# Mutating a nanobody against a DUF7674 protein

The starting design was a nanobody of 116 residues, modelled against a DUF7674 domain-containing protein from Leucobacter viscericola. Every structure here was predicted, and every verdict on binding was computed from those structures rather than measured.

Target sequence: MRLPDDNDFIAPEDDAFIPPEDNEFCIALVKAVPALAPLMKKHLEMEEGELLSYMFLSEVARWAEENALTNTEDVRLVIDALNEGLETGEGDVPNLIAVGFGESPGLKGAVIPLLTGELREWYDYDSGITSTPPRLRSQ

Starting nanobody: EVQLVESGGGLVQAGGSLRLFCAASGFDLSAYITAWLRQAPGKRREWVALIGKRGIISYADSVKDRFTISRDNAKNTVSLQMNSLKPEDTAIYFCARFTAEGTLLWGQGTQVTVSS

The predicted pose of the binder on its target:
């Protein structure tokens, strides 16, 4: 068994099929939370080197659900990074987070109490607890 | 059962337009993230456009301003309007839905061929 580290991260191939800021955000997320490196590696293996950022963030949501009780600190780091991206992300990044992570069917139960900030507001809107969406950052 | 069926593909001259349709049965499209992807011979599968449950839309840079994704909840369909088509747009186009397992539920695909 190999422990994840920075040297296990393999950057996606240079493809122009998704907004570049989305790829950059996903790469930065994995660097900030090394526990995600095996997930990125598996994603790239399945997608022949391409980072499908919306799908990857949906996989991160499933990962967060599965790790919410056993690896809570790492999940909190992910939640913090996602909220930073919603607040300060350029271009498509807020849409990427709101849709890829926030609308993921992987958000089921254990991760819900860990959601804070704007991510929690998106969850509440998606679940029908609130009727007004958080502010979208278009374009 | 649960299905996605694409239609509307065909042969078109460069600069022309085509509209693809994706009909869902067995579930409501509005409850899922839905996407169009395409694959050309010898190339990797690529994202084209996607629409979230709330209607948030994202496009690949290569199709931005030429393609428009839309959803008709009453007909349970997603469509892709493709304008200013180029030979590089030649591919099989697939409609797909996100699943809880982190994978995609795929349709069978529809061929789009753009001649120069």
């Amino acid at each position: 068994m190999r422990l994840p580290d920075d040297n296990d991260f393999i950057a996606p191939e240079d493809d122009a099929f998704i907004p570049p800021e989305d790829n950059e955000f996903c790469i930065a997320l994995v660097k900030a939370v090394p526990a995600l490196a095996p997930l990125m590696k598996k994603h790239l293996e399945m997608e022949e080197g391409e980072l499908l950022s919306y799908m990857f963030l949906s996989e991160v949501a499933r990962w967060a659900e599965e790790n919410a009780l056993t690896n809570t600190e790492d999940v909190r780091l992910v939640i913090d990074a996602l909220n930073e991206g919603l607040e300060t992300g350029e271009g498509d990044v807020p849409n990427l987070i709101a849709v890829g992570f926030g609308e993921s069917p992987g958000l089921k139960g254990a991760v819900i109490p860990l959601l804070t900030g704007e991510l929690r507001e998106w969850y509440d809107y998606d679940s029908g607890i609130t009727s007004t969406p958080p502010r979208l950052r278009s374009q | 059962e649960v299905q996605l069926v694409e239609s509307g593909g065909g042969l078109v001259q460069a600069g022309g337009s085509l509209r693809l349709f994706c009909a869902a049965s067995g579930f409501d499209l509005s409850a899922y993230i839905t996407a169009w992807l395409r694959q050309a011979p010898g190339k990797r599968r690529e994202w084209v456009a996607l629409i979230g449950k709330r209607g948030i839309i994202s496009y690949a840079d290569s199709v931005k301003d030429r393609f428009t994704i839309s959803r008709d909840n009453a007909k349970n369909t997603v469509s892709l309007q493709m304008n200013s088509l180029k030979p590089e747009d030649t591919a099989i186009y697939f409609c797909a839905r996100f699943t809880a397992e982190g994978t995609l539920l795929w349709g069978q695909g529809t061929q789009v061929t753009v001649s120069s």

Residues are numbered sequentially along each chain, without an antibody numbering scheme.

The nanobody sat mainly against the target's helices. In CDR2, Arg54 formed salt bridges with target Glu103 and Asp126, Ile56 lay against target Val99 and Trp122, and Ser58 hydrogen-bonded to target Asp92. CDR1 added Ile33, beside target Val99 and Glu103. Framework Trp47, CDR2 Leu50, and CDR3 Phe98 and Leu104 together covered target Tyr54 and Met55, while framework Arg44 and Arg45 paired with acidic target residues.

1. The first trial combined Ile56Trp in CDR2 with Thr103Val in CDR3, and predicted affinity decreased sharply. Ile56 had rested against target Asn95, Val99, Trp122 and Leu136, whereas Thr103 only grazed target Met55. The variant could not be placed reliably, so its contacts were unknown. Tryptophan may have fitted poorly where isoleucine sat, but the two mutations could not be judged separately.

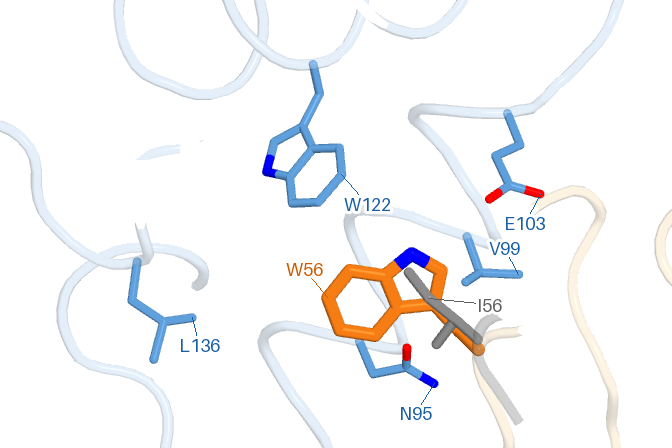
Ile56Trp near target Asn95, Val99, Glu103, Trp122 and Leu136, with the old side chain gray, the new one orange and target residues blue. These views use one predicted model apiece and draw its polar contacts as dashes; the text follows the consensus of the predictions, so the two can differ.

2. Ile56Val, paired with Leu104Phe in CDR3, came out far behind the running best in the prediction. Valine shortened the side chain that had met target Val99 and Trp122, and phenylalanine put a rigid ring where leucine had touched target Met55. No dependable pose emerged. Both mutations preserved hydrophobic character, which suggested that shape mattered at one or both sites.

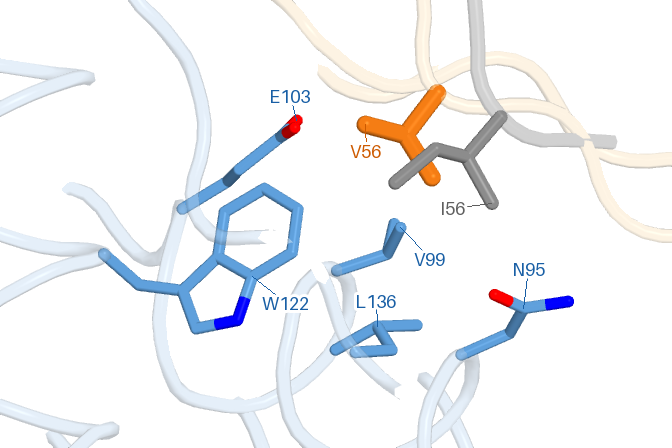
Ile56Val with target Asn95, Val99, Glu103, Trp122 and Leu136.

3. Lys53Arg, alone in CDR2, was predicted to destabilize the complex severely. Lys53 had lain against target Glu103 and hydrogen-bonded to it through its own backbone. Arginine retains both that backbone and the positive charge, so the old contacts did not explain the result, and the new pose was too uncertain to help.

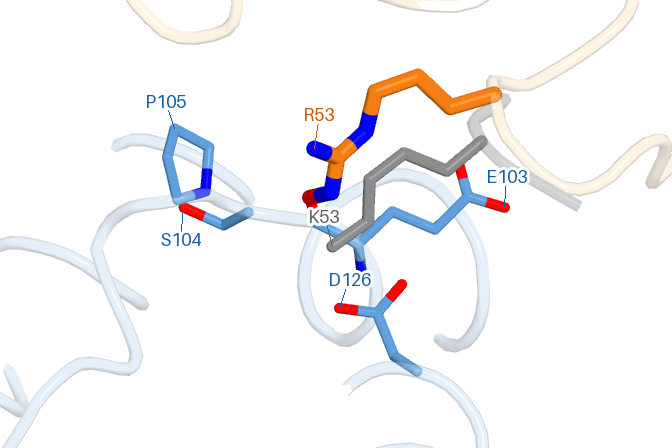
Lys53Arg beside target Glu103, Ser104, Pro105 and Asp126.

4. For Arg54Trp in CDR2 with Ala100Arg in CDR3, the predicted effect was strongly negative, and no reliable binding arrangement was found. Arg54 had leaned on target Trp122 and Tyr125 while forming salt bridges with target Glu103 and Asp126, which neutral tryptophan cannot do. Ala100 had touched target Pro105, and arginine brought a positive charge to the neighbourhood of target Lys108. Either change could have been costly.

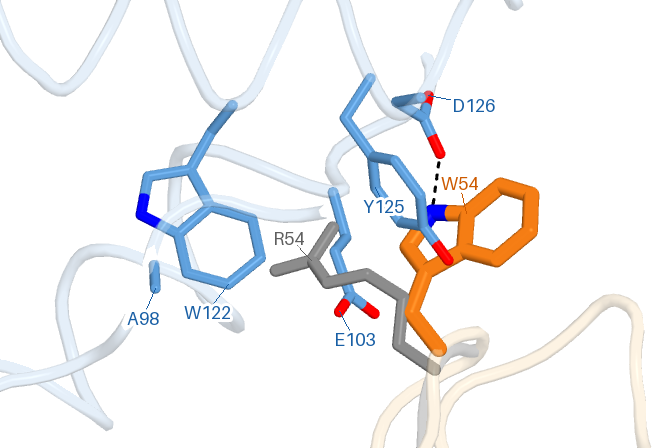
Arg54Trp among target Ala98, Glu103, Trp122, Tyr125 and Asp126.

5. With Ile56Leu and Ile57Leu in CDR2, predicted affinity fell steeply. Ile56 had fitted against the target's Val99 and Trp122, while Ile57 merely brushed target Asn95. The variant's placement was unreliable. Leucine matches isoleucine in size but branches farther from the backbone, which may have altered the fit or the conformation of this stretch.

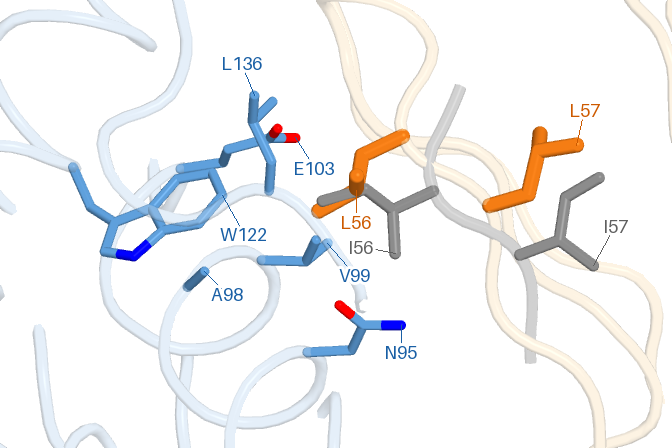
Ile56Leu and Ile57Leu with target Asn95, Ala98, Val99, Glu103, Trp122 and Leu136.

6. Leu104Val in CDR3 came out behind in the prediction. Leucine had reached target Met55, a flexible, nonpolar partner that suits an aliphatic side chain. Valine is shorter and branches next to the backbone, so it may have covered the methionine less well, although no trustworthy pose was available to confirm this.

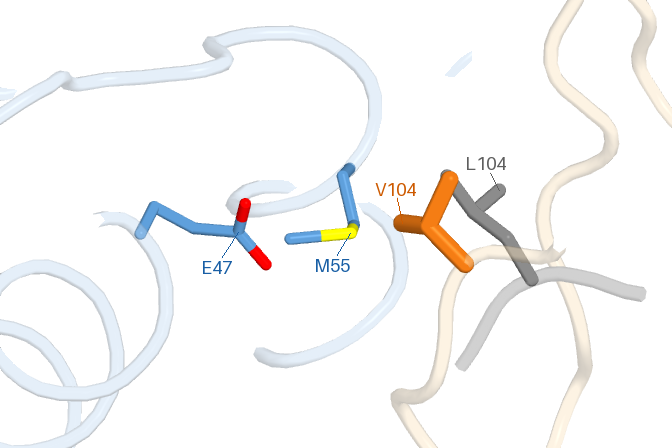
Leu104Val near target Glu47 and Met55.

7. Ala100Glu and Glu101Asp were made together in CDR3, and predicted affinity increased. Glu100 kept alanine's contact with target Pro105 and added a salt bridge to target Lys108. The shorter Asp101 barely reached target Arg62, losing the backbone hydrogen bond that Glu101 had made, and framework Asp61 came close to the like-charged target Glu21. The new salt bridge plausibly outweighed these drawbacks, though neither mutation was tested alone. Both were carried forward in the running best.

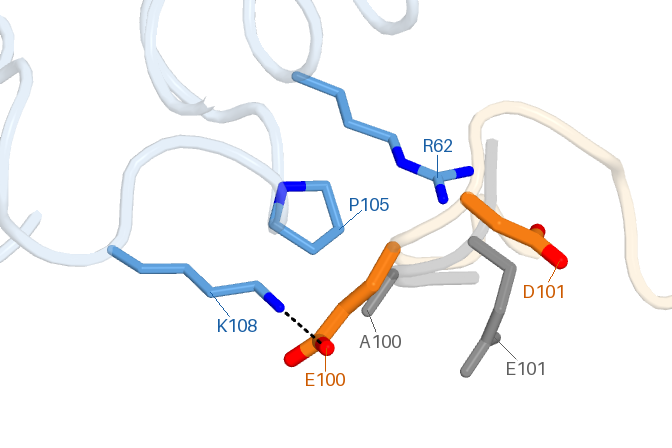
Ala100Glu and Glu101Asp with target Arg62, Pro105 and Lys108.

8. Gly52Thr in CDR2 and Thr99Arg in CDR3 were predicted to destabilize the complex greatly. Gly52 had made only glancing contact with target Val99 and Glu103, as had Thr99 with target Pro105. The variant had no well-defined pose. A side chain at position 52 may have crowded the target helix, but the long, positive arginine could also have contributed.

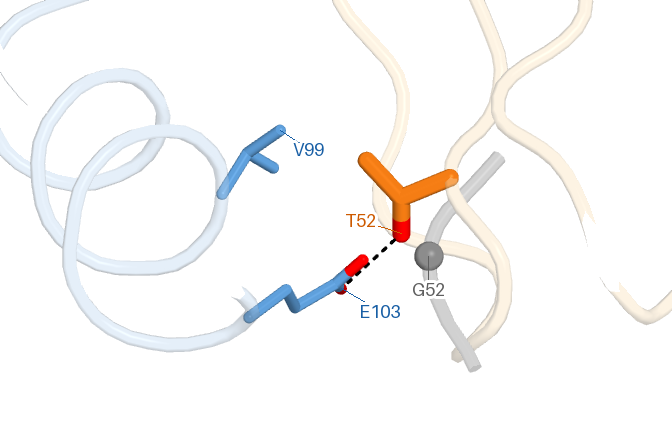
Gly52Thr facing target Val99 and Glu103.

9. Thr99Glu with Gly102Ala, both in CDR3, came out ahead in the prediction. Glu99 stayed at the margin of target Pro105, much like the threonine. Gly102 had only skimmed target Met55 and Glu59, whereas Ala102 settled against that glutamate. The added methyl group may have filled a small gap or stiffened the loop, but its share of the gain was not isolated. Both mutations joined the running best.

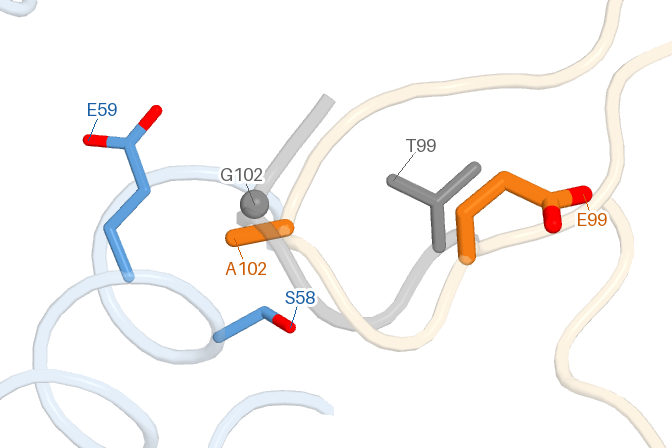
Gly102Ala and Thr99Glu, with target Ser58 and Glu59.

10. The predicted effect of Ile57Asn in CDR2 plus Phe98Leu in CDR3 was heavily negative. Asn57, like the isoleucine, hardly touched target Asn95. Phe98 had lain against target Tyr54 and Ser58, while Leu98 contacted target Met55 instead. Binder Lys53 gained a hydrogen bond to the backbone of target Glu103, evidently without compensating. Loss of the aromatic ring was a plausible cause, though this pair alone could not establish it.

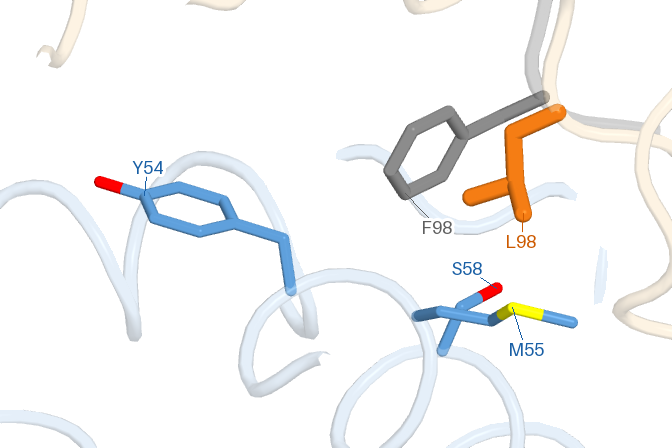
Phe98Leu with target Tyr54, Met55 and Ser58.

11. Gly52Leu and Tyr59Phe in CDR2 lowered predicted affinity by a wide margin and left the pose unresolved. Tyr59, which lost its hydroxyl, had scarcely touched target Pro19. Leucine added considerable bulk where glycine had skirted target Val99 and Glu103. Crowding there would fit the earlier threonine result, although both trials included a second mutation.

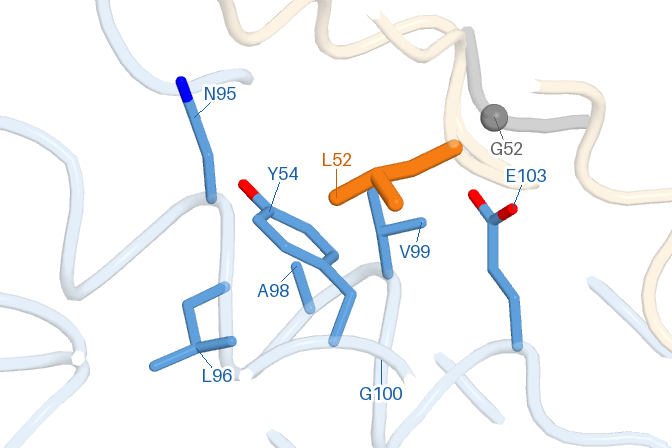
Gly52Leu, laid onto the earlier design's pose, with target Tyr54, Asn95, Leu96, Ala98, Val99, Gly100 and Glu103.

12. Ser58His in CDR2 was predicted to stabilize the complex. Serine had hydrogen-bonded to target Tyr54 and Asp92. Histidine gave up the bond to the tyrosine but still lay against it, kept the bond to the aspartate, and reached target Phe17 and Pro19, hydrogen-bonding to the Phe17 backbone. Its polar ring seemed to suit a site offering both nonpolar surface and hydrogen-bond partners.

Elsewhere, binder Trp47 gained contact with target Phe17, and the backbone of binder Arg54 bonded to target Glu103. Binder Arg44, Glu46 and Arg54 lost contact with target Glu48, Phe17 and Tyr125, respectively. His58 became part of the running best.

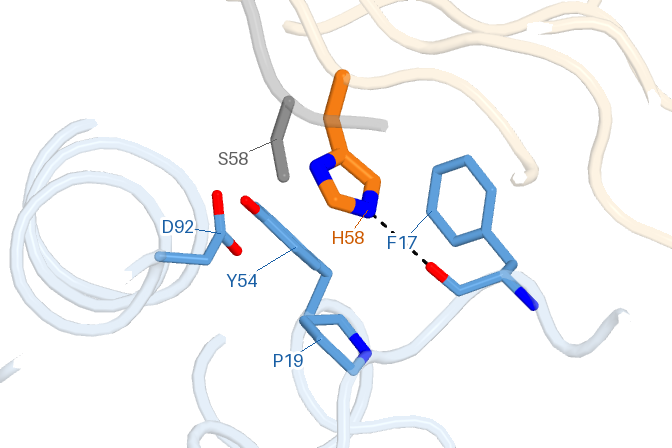
Ser58His among target Phe17, Pro19, Tyr54 and Asp92.

13. Phe98Leu, now alone, finished far behind the running best in the prediction. Leucine touched the same target residues as phenylalanine had in this design: Met55, Ser58 and Pro105. Binder Ala102 gained contact with target Ser58, while binder Arg54 lost its backbone hydrogen bond to target Glu103. The broad, flat ring probably filled this space better. The result also suggested that Phe98Leu could account for much of the loss in trial 10.

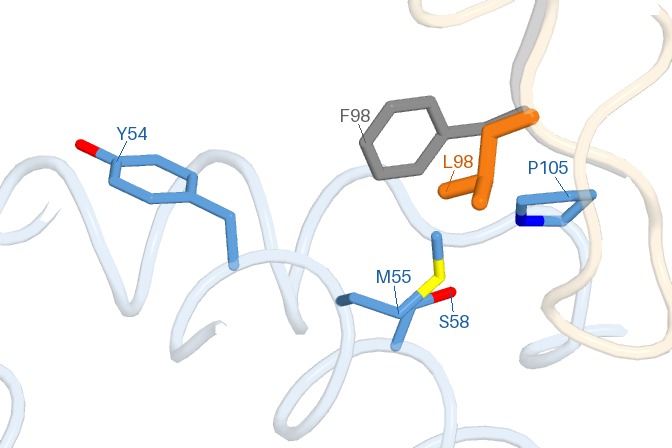
Phe98Leu beside target Tyr54, Met55, Ser58 and Pro105.

14. Gly52Tyr in CDR2 with Leu104Tyr in CDR3 brought a large decrease in predicted affinity. One bulky ring replaced the glycine near target Val99 and Glu103, and another replaced the leucine on target Met55. The complex could not be modelled with confidence. Poor fit at either site would agree with the earlier trials at those positions.

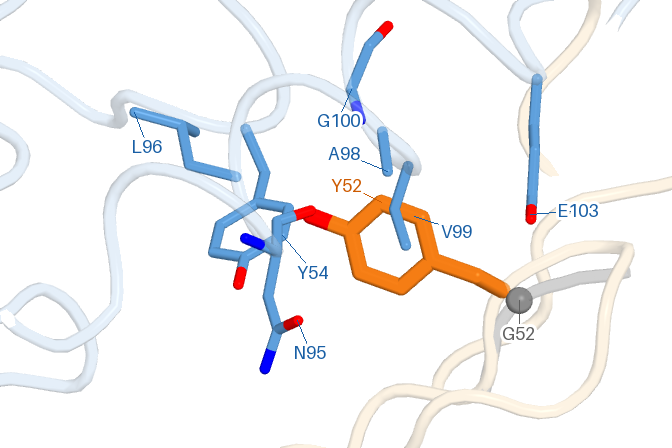
Gly52Tyr, laid onto the earlier design's pose, with target Tyr54, Asn95, Leu96, Ala98, Val99, Gly100 and Glu103.

15. Leu29Ile in CDR1 left predicted affinity essentially unchanged. Neither side chain made lasting contact with the target, which probably explained why this exchange of similar residues mattered so little. The running best kept Leu29.

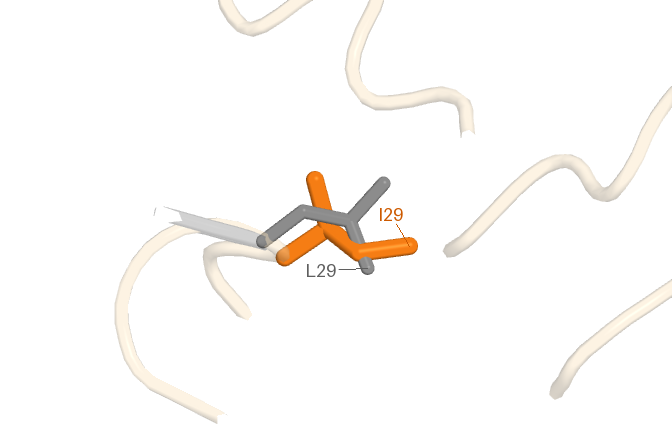
Leu29Ile, with no target residue close enough to be drawn.

16. Leu50Ile in CDR2 and Leu104Val in CDR3 were predicted to destabilize the complex substantially. Leu50 had nestled against target Phe17 and Tyr54, and Leu104 against target Met55. The variant's position was uncertain. Leu104Val had already been unfavorable alone, so the larger loss hinted at an added cost from isoleucine's branching, although the running best had changed in between.

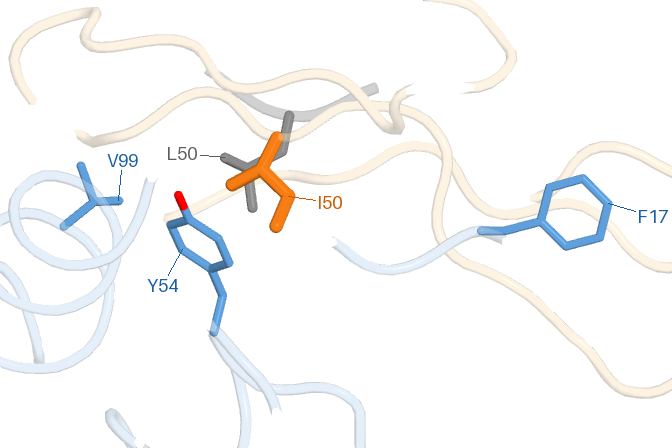
Leu50Ile with target Phe17, Tyr54 and Val99.

The best design overall came from trial 12 and carried Ser58His, Thr99Glu, Ala100Glu, Glu101Asp and Gly102Ala. It came out far ahead of the starting design in the prediction, and its interface was modelled with confidence.

Final nanobody: EVQLVESGGGLVQAGGSLRLFCAASGFDLSAYITAWLRQAPGKRREWVALIGKRGIIHYADSVKDRFTISRDNAKNTVSLQMNSLKPEDTAIYFCARFEEDATLLWGQGTQVTVSS

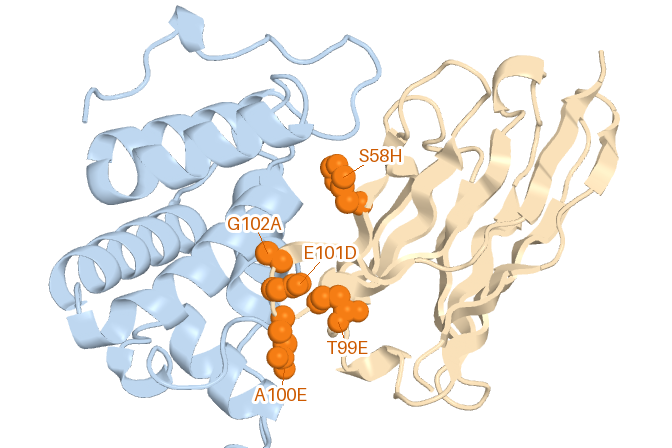
The whole final complex, with the target pale blue, the binder pale orange and the side chains that differ from the start as orange spheres.

Against this target, the predictions favored a closely fitted nonpolar core: binder Trp47 and Leu50 against target Phe17, Phe98 and Leu104 against target Met55, and Ile33 and Ile56 against target Val99. Around it, they favored histidine at binder position 58, linking target Phe17, Tyr54 and Asp92, and retained Lys53 and Arg54 by target Glu103, with the arginine also reaching target Asp126. In CDR3, Glu100 opposite target Lys108 and a small Ala102 against target Glu59 belonged to favorable pairs of mutations.

The clearest things to avoid, in the predictions, were arginine at binder position 53, leucine at 98 and valine at 104. Replacing Leu50, Gly52, Arg54 or Ile56 was also unfavorable whenever tried, though always alongside another mutation. The predictions favored preserving the exact shapes of these residues and adding contacts at the edges of the interface.